# Designing a minibinder against a HicA family toxin

The target is a HicA family toxin from a bacterial type II toxin-antitoxin system. The site is a stretch of strands and loops with an adjoining helix, mixing basic and hydrophobic side chains.

Target sequence: MAKCRELLARARVQPASVSFDDVCALAECFGFVLARQRGSHRLYKRSGLRVMMNFQPDHGGMAKTYQVRQLLTAVEQLEGGGGR

The starting binder, 65 residues long, meets this site with two helices.

Starting sequence: SPELEAELREYRELLEMIRYQLRMARRRLRRDPDDPEIIEMLRDLERMERELLRWIAEVERALAA

Structure prediction before any mutation:
């Protein structure tokens, strides 16, 4: 399995090429917890954030690019707020 | 049934989070009405809201039975 650091690096370089399983694993790396799984939905939440992640695979088992970007934005906020 | 009551509380929490996200997405879309990522996100959030309401209704019926 890819380590959290590798997942983050790949998602940052090619957000359109992240598998559904990998976006879920990446979310778990940053403290998102699976709250509910029903059908194709995996609903993740993290304490301290009002935004939940509703991961649902696109064609071919890939994560939706906007959802990968949404997660990356949340990770940047968790790692340093507005800092670079 | 404590399991069903916990499930209902969790769905209601998720619904509140979805509704917050819907408000934010709608605000963003008004500023950028042709942004395809915001449009897709809004459609997905609206679908998820409908599904959460359906799931809540299922649990409420099970609790009433």
């Amino acid at each position: 399995m890819a380590k959290c650091r590798e997942l983050l690096a790949r998602a940052r370089v090619q957000p359109a090429s992240v598998s559904f399983d990998d976006v879920c694993a990446l979310a778990e790396c940053f403290g998102f917890v699976l709250a509910r799984q029903r059908g194709s939905h995996r609903l993740y939440k993290r304490s301290g954030l009002r935004v939940m992640m509703n991961f649902q695979p696109d064609h071919g088992g890939m994560a939706k690019t906007y959802q990968v970007r949404q997660l990356l934005t949340a990770v940047e906020q968790l790692e340093g707020g507005g800092g670079r | 049934s404590p399991e069903l009551e916990a499930e209902l509380r969790e769905y209601r929490e998720l619904l509140e989070m979805i509704r917050y996200q819907l408000r934010m997405a709608r605000r963003r879309l008004r500023r950028d009405p042709d942004d395809p990522e915001i449009i897709e996100m809004l459609r997905d959030l609206e679908r998820m809201e409908r599904e959460l309401l359906r799931w809540i209704a299922e649990v409420e019926r099970a609790l009433a039975a």

Nothing here was tested at the bench: all structures and effects on binding are computed. Each trial modifies the incumbent, the best design so far, and substitutions always refer to the binder.

## Trial 1

In p.Gln21Leu/p.Asp44Asn/p.Arg47Ile, three polar residues change. Gln21, in helix 1, hydrogen-bonds to the backbone of target Met52. In helix 2, Asp44 bonds to target Lys64 and Tyr66, while Arg47 sits near the like-charged lysine.

The trio is predicted to destabilize the complex severely. No reliable pose emerges, so new contacts cannot be read. Losing the Gln21 hydrogen bond and Asp44 salt bridge is a plausible cause.

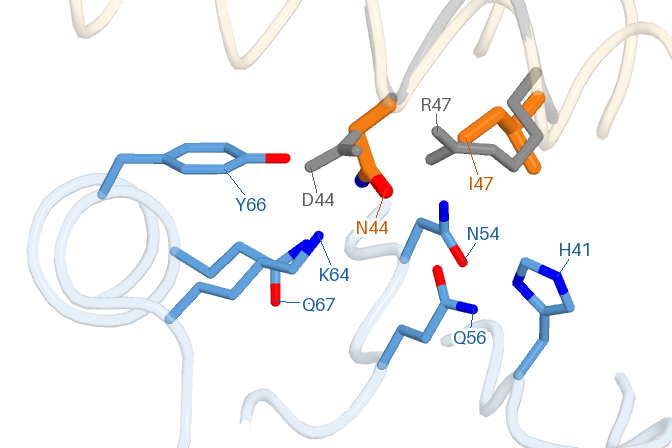
p.Asp44Asn/p.Arg47Ile, overlaid on the earlier pose near target Lys64 and Tyr66, with old side chains gray, new ones orange and target residues blue. Here and below, any dashes link polar atoms that lie close in one sampled model; the text counts only contacts that most of the models share.

## Trial 2

The substitutions p.Leu14Phe/p.Met17Ser fall in helix 1. Leu14 touches target Ala35 and Met52; Met17 touches target Lys45, Arg50 and Met52.

The pair is predicted to stabilize the complex and becomes the incumbent. Phe14 lies against target Leu43, Tyr44 and Met52, and Ser17 hydrogen-bonds to the backbone of target Arg50 and Met52. The ring probably fills a hydrophobic patch while the small hydroxyl satisfies exposed backbone, though their shares are unresolved.

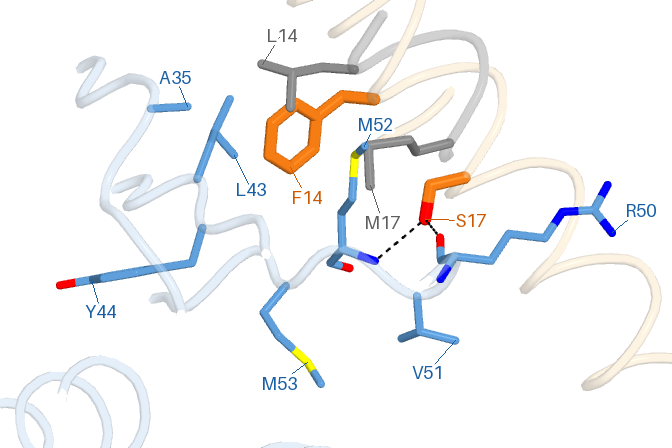
p.Leu14Phe/p.Met17Ser beside target Leu43, Tyr44, Arg50 and Met52.

## Trial 3

Next comes p.Tyr11Phe/p.Glu40Met/p.Arg54Asn. Tyr11 rests on target Arg36 and hydrogen-bonds to Arg38, Glu40 touches target Tyr66, and Arg54 has no lasting partner.

Together they are predicted to destabilize the complex. Phe11 contacts target Arg36, Arg38 and Leu43 but lacks the bonding hydroxyl, and neither Met40 nor Asn54 engages the target. The extra packing may not repay the lost interactions.

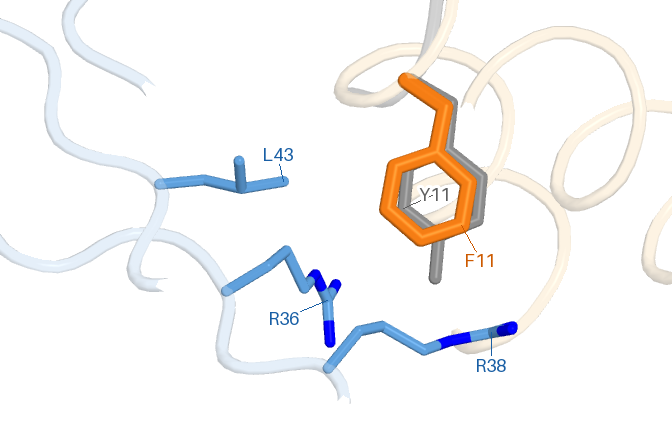
p.Tyr11Phe beside target Arg36, Arg38 and Leu43.

## Trial 4

With p.Phe14Leu/p.Arg54Tyr, the ring on target Leu43, Tyr44 and Met52 reverts to leucine, and the unengaged Arg54 becomes aromatic.

The prediction is a destabilized complex. Leu14 keeps target Leu43 and Met52 but misses Tyr44, while Tyr54 finds no partner. Poorer filling at position 14 is the likelier explanation.

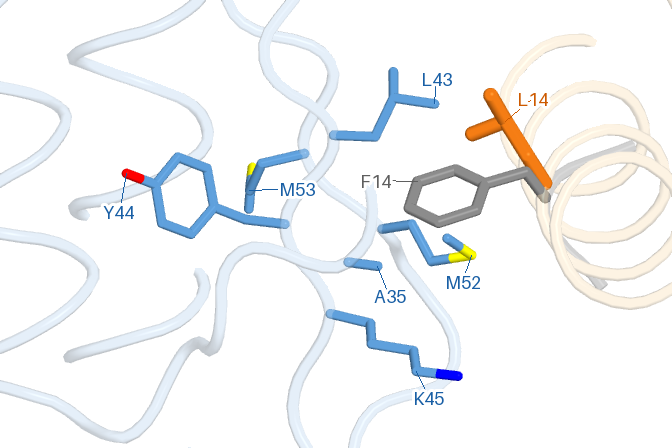
p.Phe14Leu beside target Leu43, Tyr44 and Met52.

## Trial 5

The variant p.Arg23Glu/p.Trp55Glu introduces two acids. Arg23 lies near the like-charged target Arg50, and Trp55 covers target Arg38 and His41.

This is predicted to destabilize the complex greatly. Glu55 forms a salt bridge with target Arg38 but leaves His41, Glu23 pairs with nothing, and several helix 1 bonds vanish. An exposed charge pair may be a poor exchange for a broad indole surface.

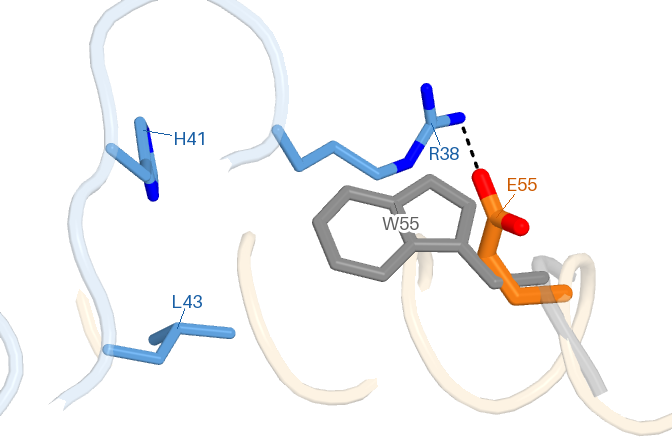
p.Trp55Glu beside target Arg38 and His41.

## Trial 6

In p.Glu7Ser/p.Phe14Trp/p.Ser17Leu, Glu7 starts against target Arg36, Phe14 on the hydrophobic patch, and Ser17 bonded to the target backbone.

Destabilization of the complex is predicted. Ser7 disengages, Trp14 spreads from target Ala35 to Met52, and Leu17 touches target Lys45 and Arg50 without bonding to the backbone. Binder Glu10 and Tyr11 also lose polar contacts, suggesting that the added bulk shifts helix 1.

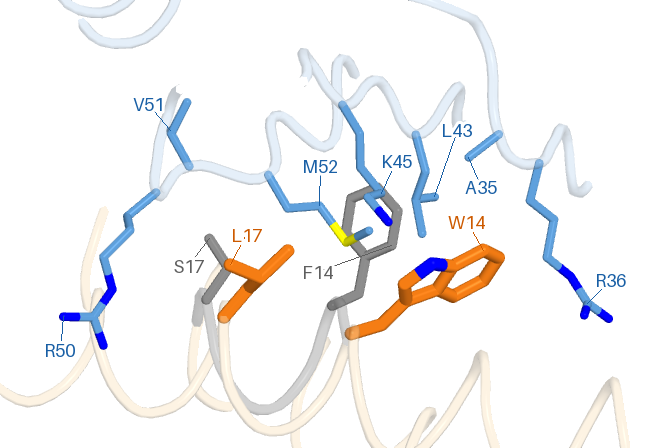
p.Phe14Trp/p.Ser17Leu beside target Ala35, Lys45, Arg50 and Met52.

## Trial 7

The substitutions p.Glu10Arg/p.Glu37Ala replace an acid in each helix. Glu10 forms a salt bridge with target Arg36; Glu37 forms one with target Arg69 and touches Tyr66.

The complex is predicted to be strongly destabilized. Arg10 contacts only target Ala35, and Ala37 scarcely reaches target Tyr66. Breaking both bridges while adding positive charge against a basic surface probably explains the cost.

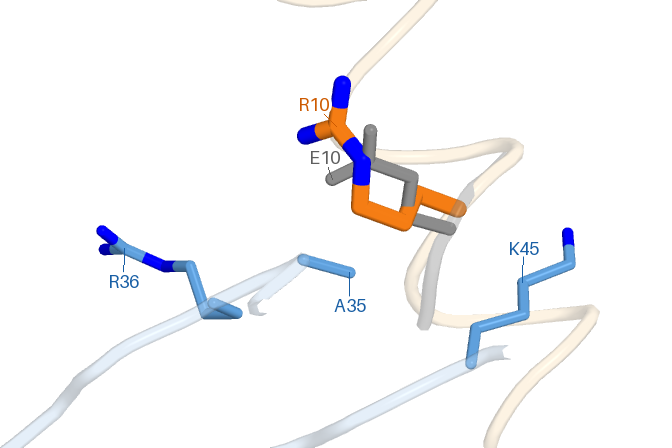
p.Glu10Arg beside target Ala35, Arg36 and Lys45.

## Trial 8

Larger rings enter with p.Tyr11Trp/p.Met41Tyr. Tyr11 engages target Arg36 and Arg38, and Met41 lies on target Tyr66 and Gln70.

The change is predicted to destabilize the complex. Trp11 adds contact with target Leu43, and Tyr41 gains a hydrogen bond to target Gln70. As in trial 3, however, the binder's position 11 loses its hydrogen bond to target Arg38, which may outweigh these gains.

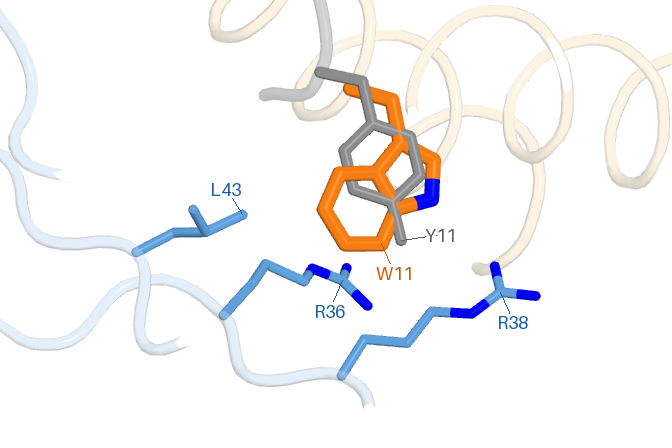
p.Tyr11Trp beside target Arg36, Arg38 and Leu43.

## Trial 9

In p.Glu7Arg/p.Tyr20Glu, the residues replaced are Glu7, against target Arg36, and Tyr20, against target Arg50 and Val51.

A destabilized complex is predicted. Arg7 still touches target Arg36 despite their like charges, whereas Glu20 only grazes target Arg50. Binder Ser17 loses a backbone hydrogen bond too, so the ring at position 20 may help seat this end of the helix.

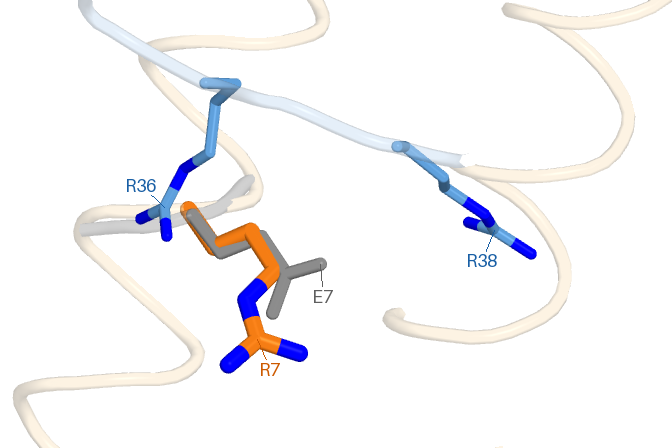
p.Glu7Arg beside target Arg36 and Arg38.

## Trial 10

The variant p.Phe14Tyr/p.Tyr20Asp adds a hydroxyl to the ring on target Leu43, Tyr44 and Met52, and removes the ring on target Arg50 and Val51.

It is predicted to destabilize the complex. Tyr14 hydrogen-bonds to target Asn54, and Asp20 forms a salt bridge with target Arg50. Yet packing on target Tyr44 and Val51 disappears, as does a backbone bond from binder Ser17; the new polar contacts apparently do not compensate.

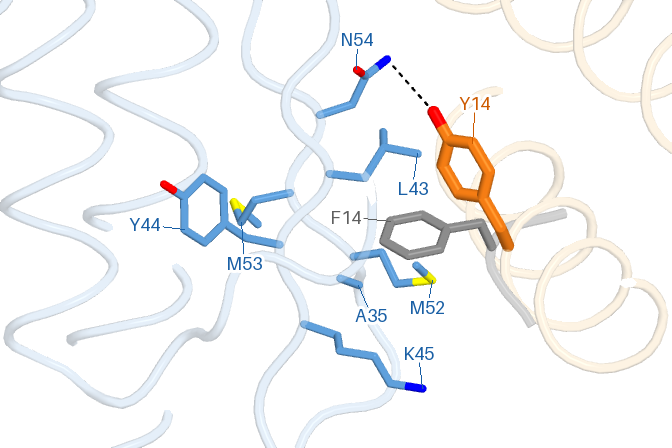
p.Phe14Tyr beside target Leu43, Tyr44, Met52 and Asn54.

## Trial 11

With p.Glu7Met/p.Phe14Tyr/p.Ser17Val, the contacts at stake are Glu7 on target Arg36, Phe14 on the hydrophobic patch, and the backbone bonds of Ser17.

These substitutions are predicted to destabilize the complex. Met7 disengages, Tyr14 moves toward target Ala35 and Lys45, and Val17 lies along target residues 50 to 52. Like leucine, valine has no hydroxyl for the target backbone, a likely part of the penalty.

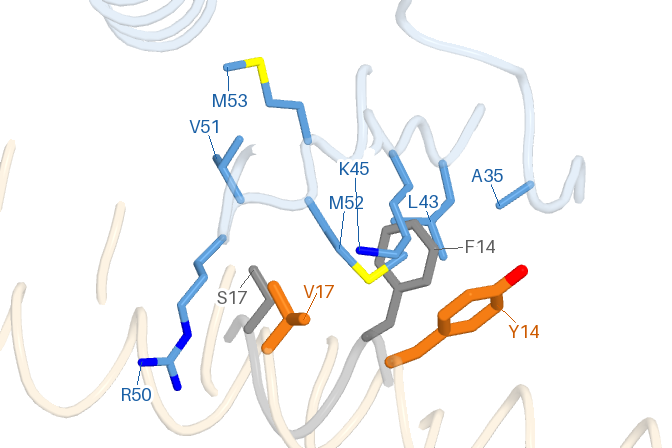
p.Phe14Tyr/p.Ser17Val beside target Ala35, Lys45, Arg50, Val51 and Met52.

## Trial 12

The substitutions p.Leu45Phe/p.Met48Phe lie in helix 2. Leu45 has no persistent target contact, and Met48 touches target Leu43 and Asn54.

Stabilization of the complex is predicted, making this the incumbent. Phe45 reaches target Tyr66 and Gln70, while Phe48 adds target His41 to the methionine's partners. Binder Glu51 also gains a hydrogen bond to that histidine. The rigid rings probably fill space the aliphatic chains left open.

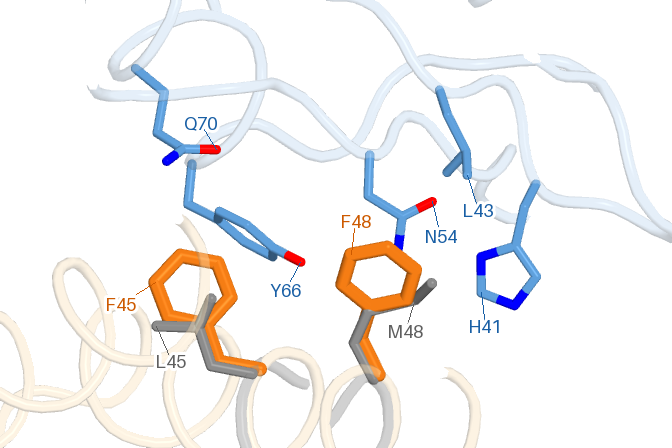
p.Leu45Phe/p.Met48Phe beside target His41, Leu43, Asn54, Tyr66 and Gln70.

## Trial 13

In p.Glu10Gln/p.Phe48Thr, Glu10 begins with salt bridges to target Arg36 and Lys45, and Phe48 with packing against target His41, Leu43 and Asn54.

The pair is predicted to destabilize the complex. Gln10 hydrogen-bonds to target Arg36, and Thr48 to target Asn54, but the threonine reaches neither target His41 nor Leu43. Lost ring packing and lost charge pairing may both contribute.

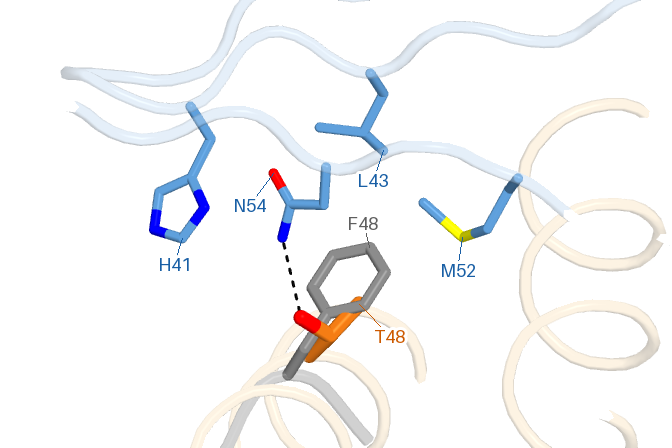
p.Phe48Thr beside target His41, Leu43, Met52 and Asn54.

## Trial 14

The variant p.Phe14Asn/p.Glu51Asp shortens two side chains. Phe14 now spans target Ala35, Leu43, Tyr44, Lys45 and Met52, and Glu51 hydrogen-bonds to target His41.

The model predicts that this destabilizes the complex. Asn14 retains only target Met52, and Asp51 barely reaches the histidine. A small amide is presumably ill suited to covering a hydrophobic patch.

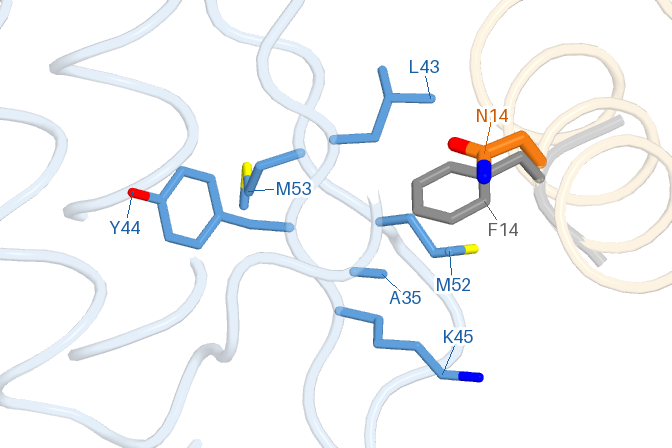
p.Phe14Asn beside target Ala35, Leu43, Tyr44, Lys45 and Met52.

## Trial 15

Three glutamates change in p.Glu7Leu/p.Glu13Phe/p.Glu58Asp. Glu7 touches target Arg36, while Glu13 and Glu58 form salt bridges with target Lys45 and Arg38, respectively.

The complex is predicted to be destabilized. Leu7 merely brushes its target arginine, Phe13 rests on the lysine without pairing charges, and Asp58 loses contact. Those bridges probably depend on both the charge and the length of glutamate.

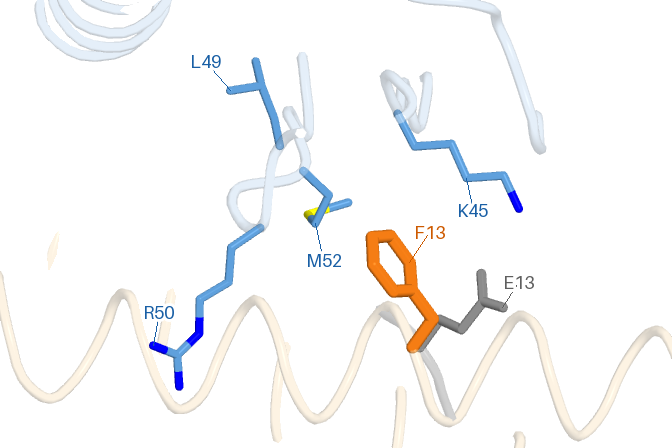
p.Glu13Phe beside target Lys45 and Met52.

## Trial 16

Another glutamate trio changes in p.Glu7Arg/p.Glu10Phe/p.Glu40Trp. Glu7 touches target Arg36, Glu10 bridges to target Arg36 and Lys45, and Glu40 touches target Tyr66 near the like-charged Asp58.

This combination is predicted to stabilize the complex and becomes the incumbent. Phe10 packs against target Ala35, Arg36, Leu43 and Met52, while binder Phe14 shifts toward target Met53 and Asn54. Trp40 covers target Asp58, Lys64 and Tyr66, and Arg7 stays against target Arg36. Broader nonpolar packing seems to outweigh the lost bridges, although this trial cannot apportion credit.

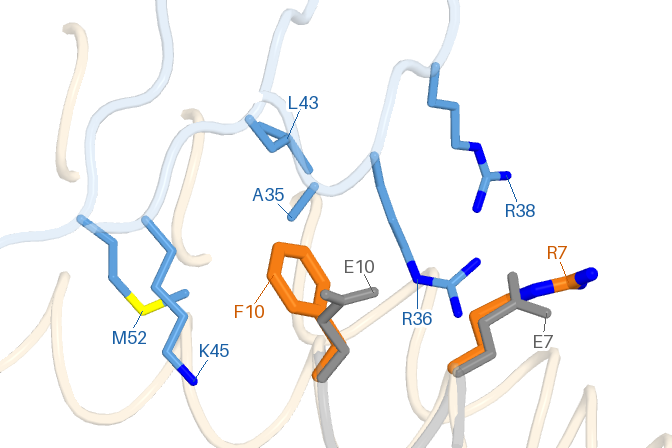
p.Glu7Arg/p.Glu10Phe beside target Ala35, Arg36, Leu43 and Met52.

## Trial 17

In p.Arg7Phe/p.Arg23Tyr/p.Glu51Ala, Arg7 and Arg23 start near target Arg36 and Arg50, respectively, and Glu51 is bonded to target His41.

A large destabilization of the complex is predicted. Phe7 stays on target Arg36, but Tyr23 and Ala51 lack partners, and binder Tyr20 loses its packing. Removing like charges is evidently not enough; the lost histidine bond and loosened helix 1 may account for the result.

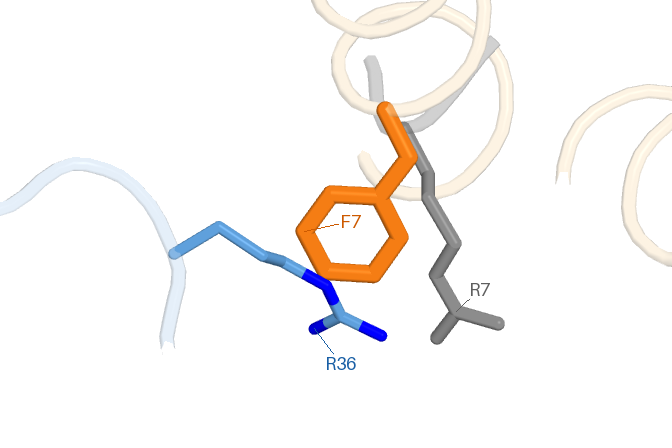
p.Arg7Phe beside target Arg36.

## Trial 18

The substitutions are p.Glu16Asp/p.Tyr20Trp/p.Trp40Glu. Glu16 has no regular partner, Tyr20 lies on target Arg50 and Val51, and Trp40 covers target Asp58, Lys64 and Tyr66.

Predicted stability is essentially unchanged, and the incumbent stays. Asp16 remains free, Trp20 keeps the tyrosine's partners, and Glu40 packs only on target Tyr66. Either the contacts of Trp40 matter little or the other substitutions offset their loss.

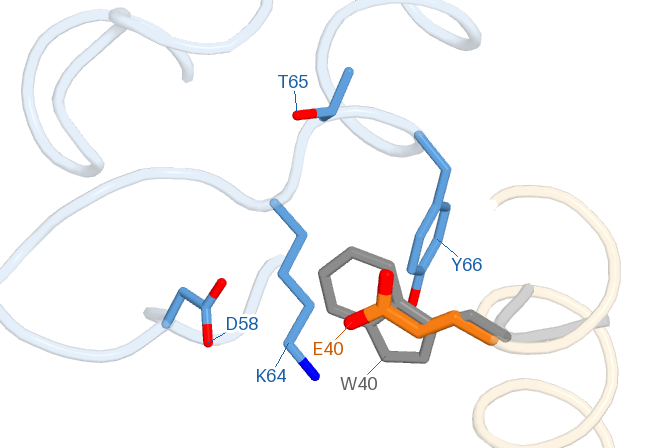
p.Trp40Glu beside target Asp58, Lys64 and Tyr66.

## Trial 19

The variant p.Glu16Asp/p.Tyr20Trp alters the unengaged Glu16 and the ring on target Arg50 and Val51, leaving Trp40 in place.

It is predicted neither to stabilize nor to destabilize the complex appreciably, so the incumbent stays. Asp16 is again free, and Trp20 keeps both partners. Comparison with trial 18 suggests that Trp40 adds little, pointing to the helix 1 substitutions, probably Phe10, for the gain in trial 16.

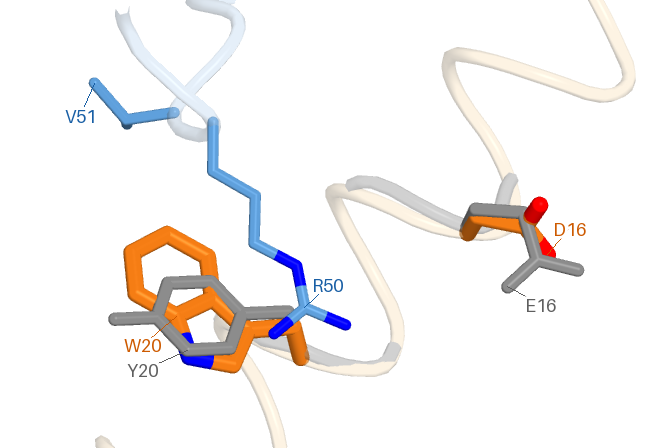
p.Glu16Asp/p.Tyr20Trp with target Arg50 and Val51.

## What the target wants from a binder

The best design is that of trial 16, which also carries the substitutions of trials 2 and 12. Its interface is modelled with confidence, and it is predicted to form a far more stable complex than the starting binder.

Final sequence: SPELEARLRFYREFLESIRYQLRMARRRLRRDPDDPEIIWMLRDFERFERELLRWIAEVERALAA

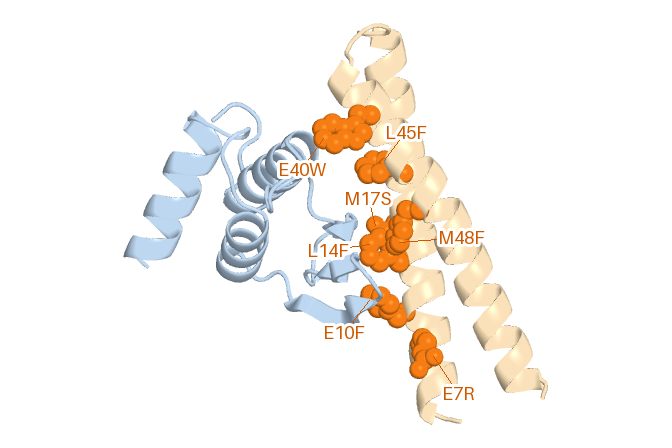
The final complex, with the target pale blue, the binder pale orange and side chains that differ from the start as orange spheres.

The predictions favor aromatic packing: phenylalanines at binder positions 10, 14 and 48 around target Leu43, Phe45 against target Tyr66, and Trp55 over target Arg38 and His41. Binder position 20 accepts tyrosine or tryptophan, and position 40 glutamate or tryptophan.

Around this core, they favor keeping specific polar partners. Binder Ser17 and Gln21 bond to the target backbone, Tyr11 to target Arg38, and Glu51 to target His41. Binder Glu13, Glu37, Asp44 and Glu58 pair with target Lys45, Arg69, Lys64 and Arg38, respectively.

Because substitutions came in groups, these preferences are inferences. The predictions argue against replacing Phe14 with either a smaller or a larger residue, putting hydrophobic side chains at binder position 17, shortening Glu51 or Glu58, or trading the rings at binder positions 20 and 55 for acids, however basic the target surface looks.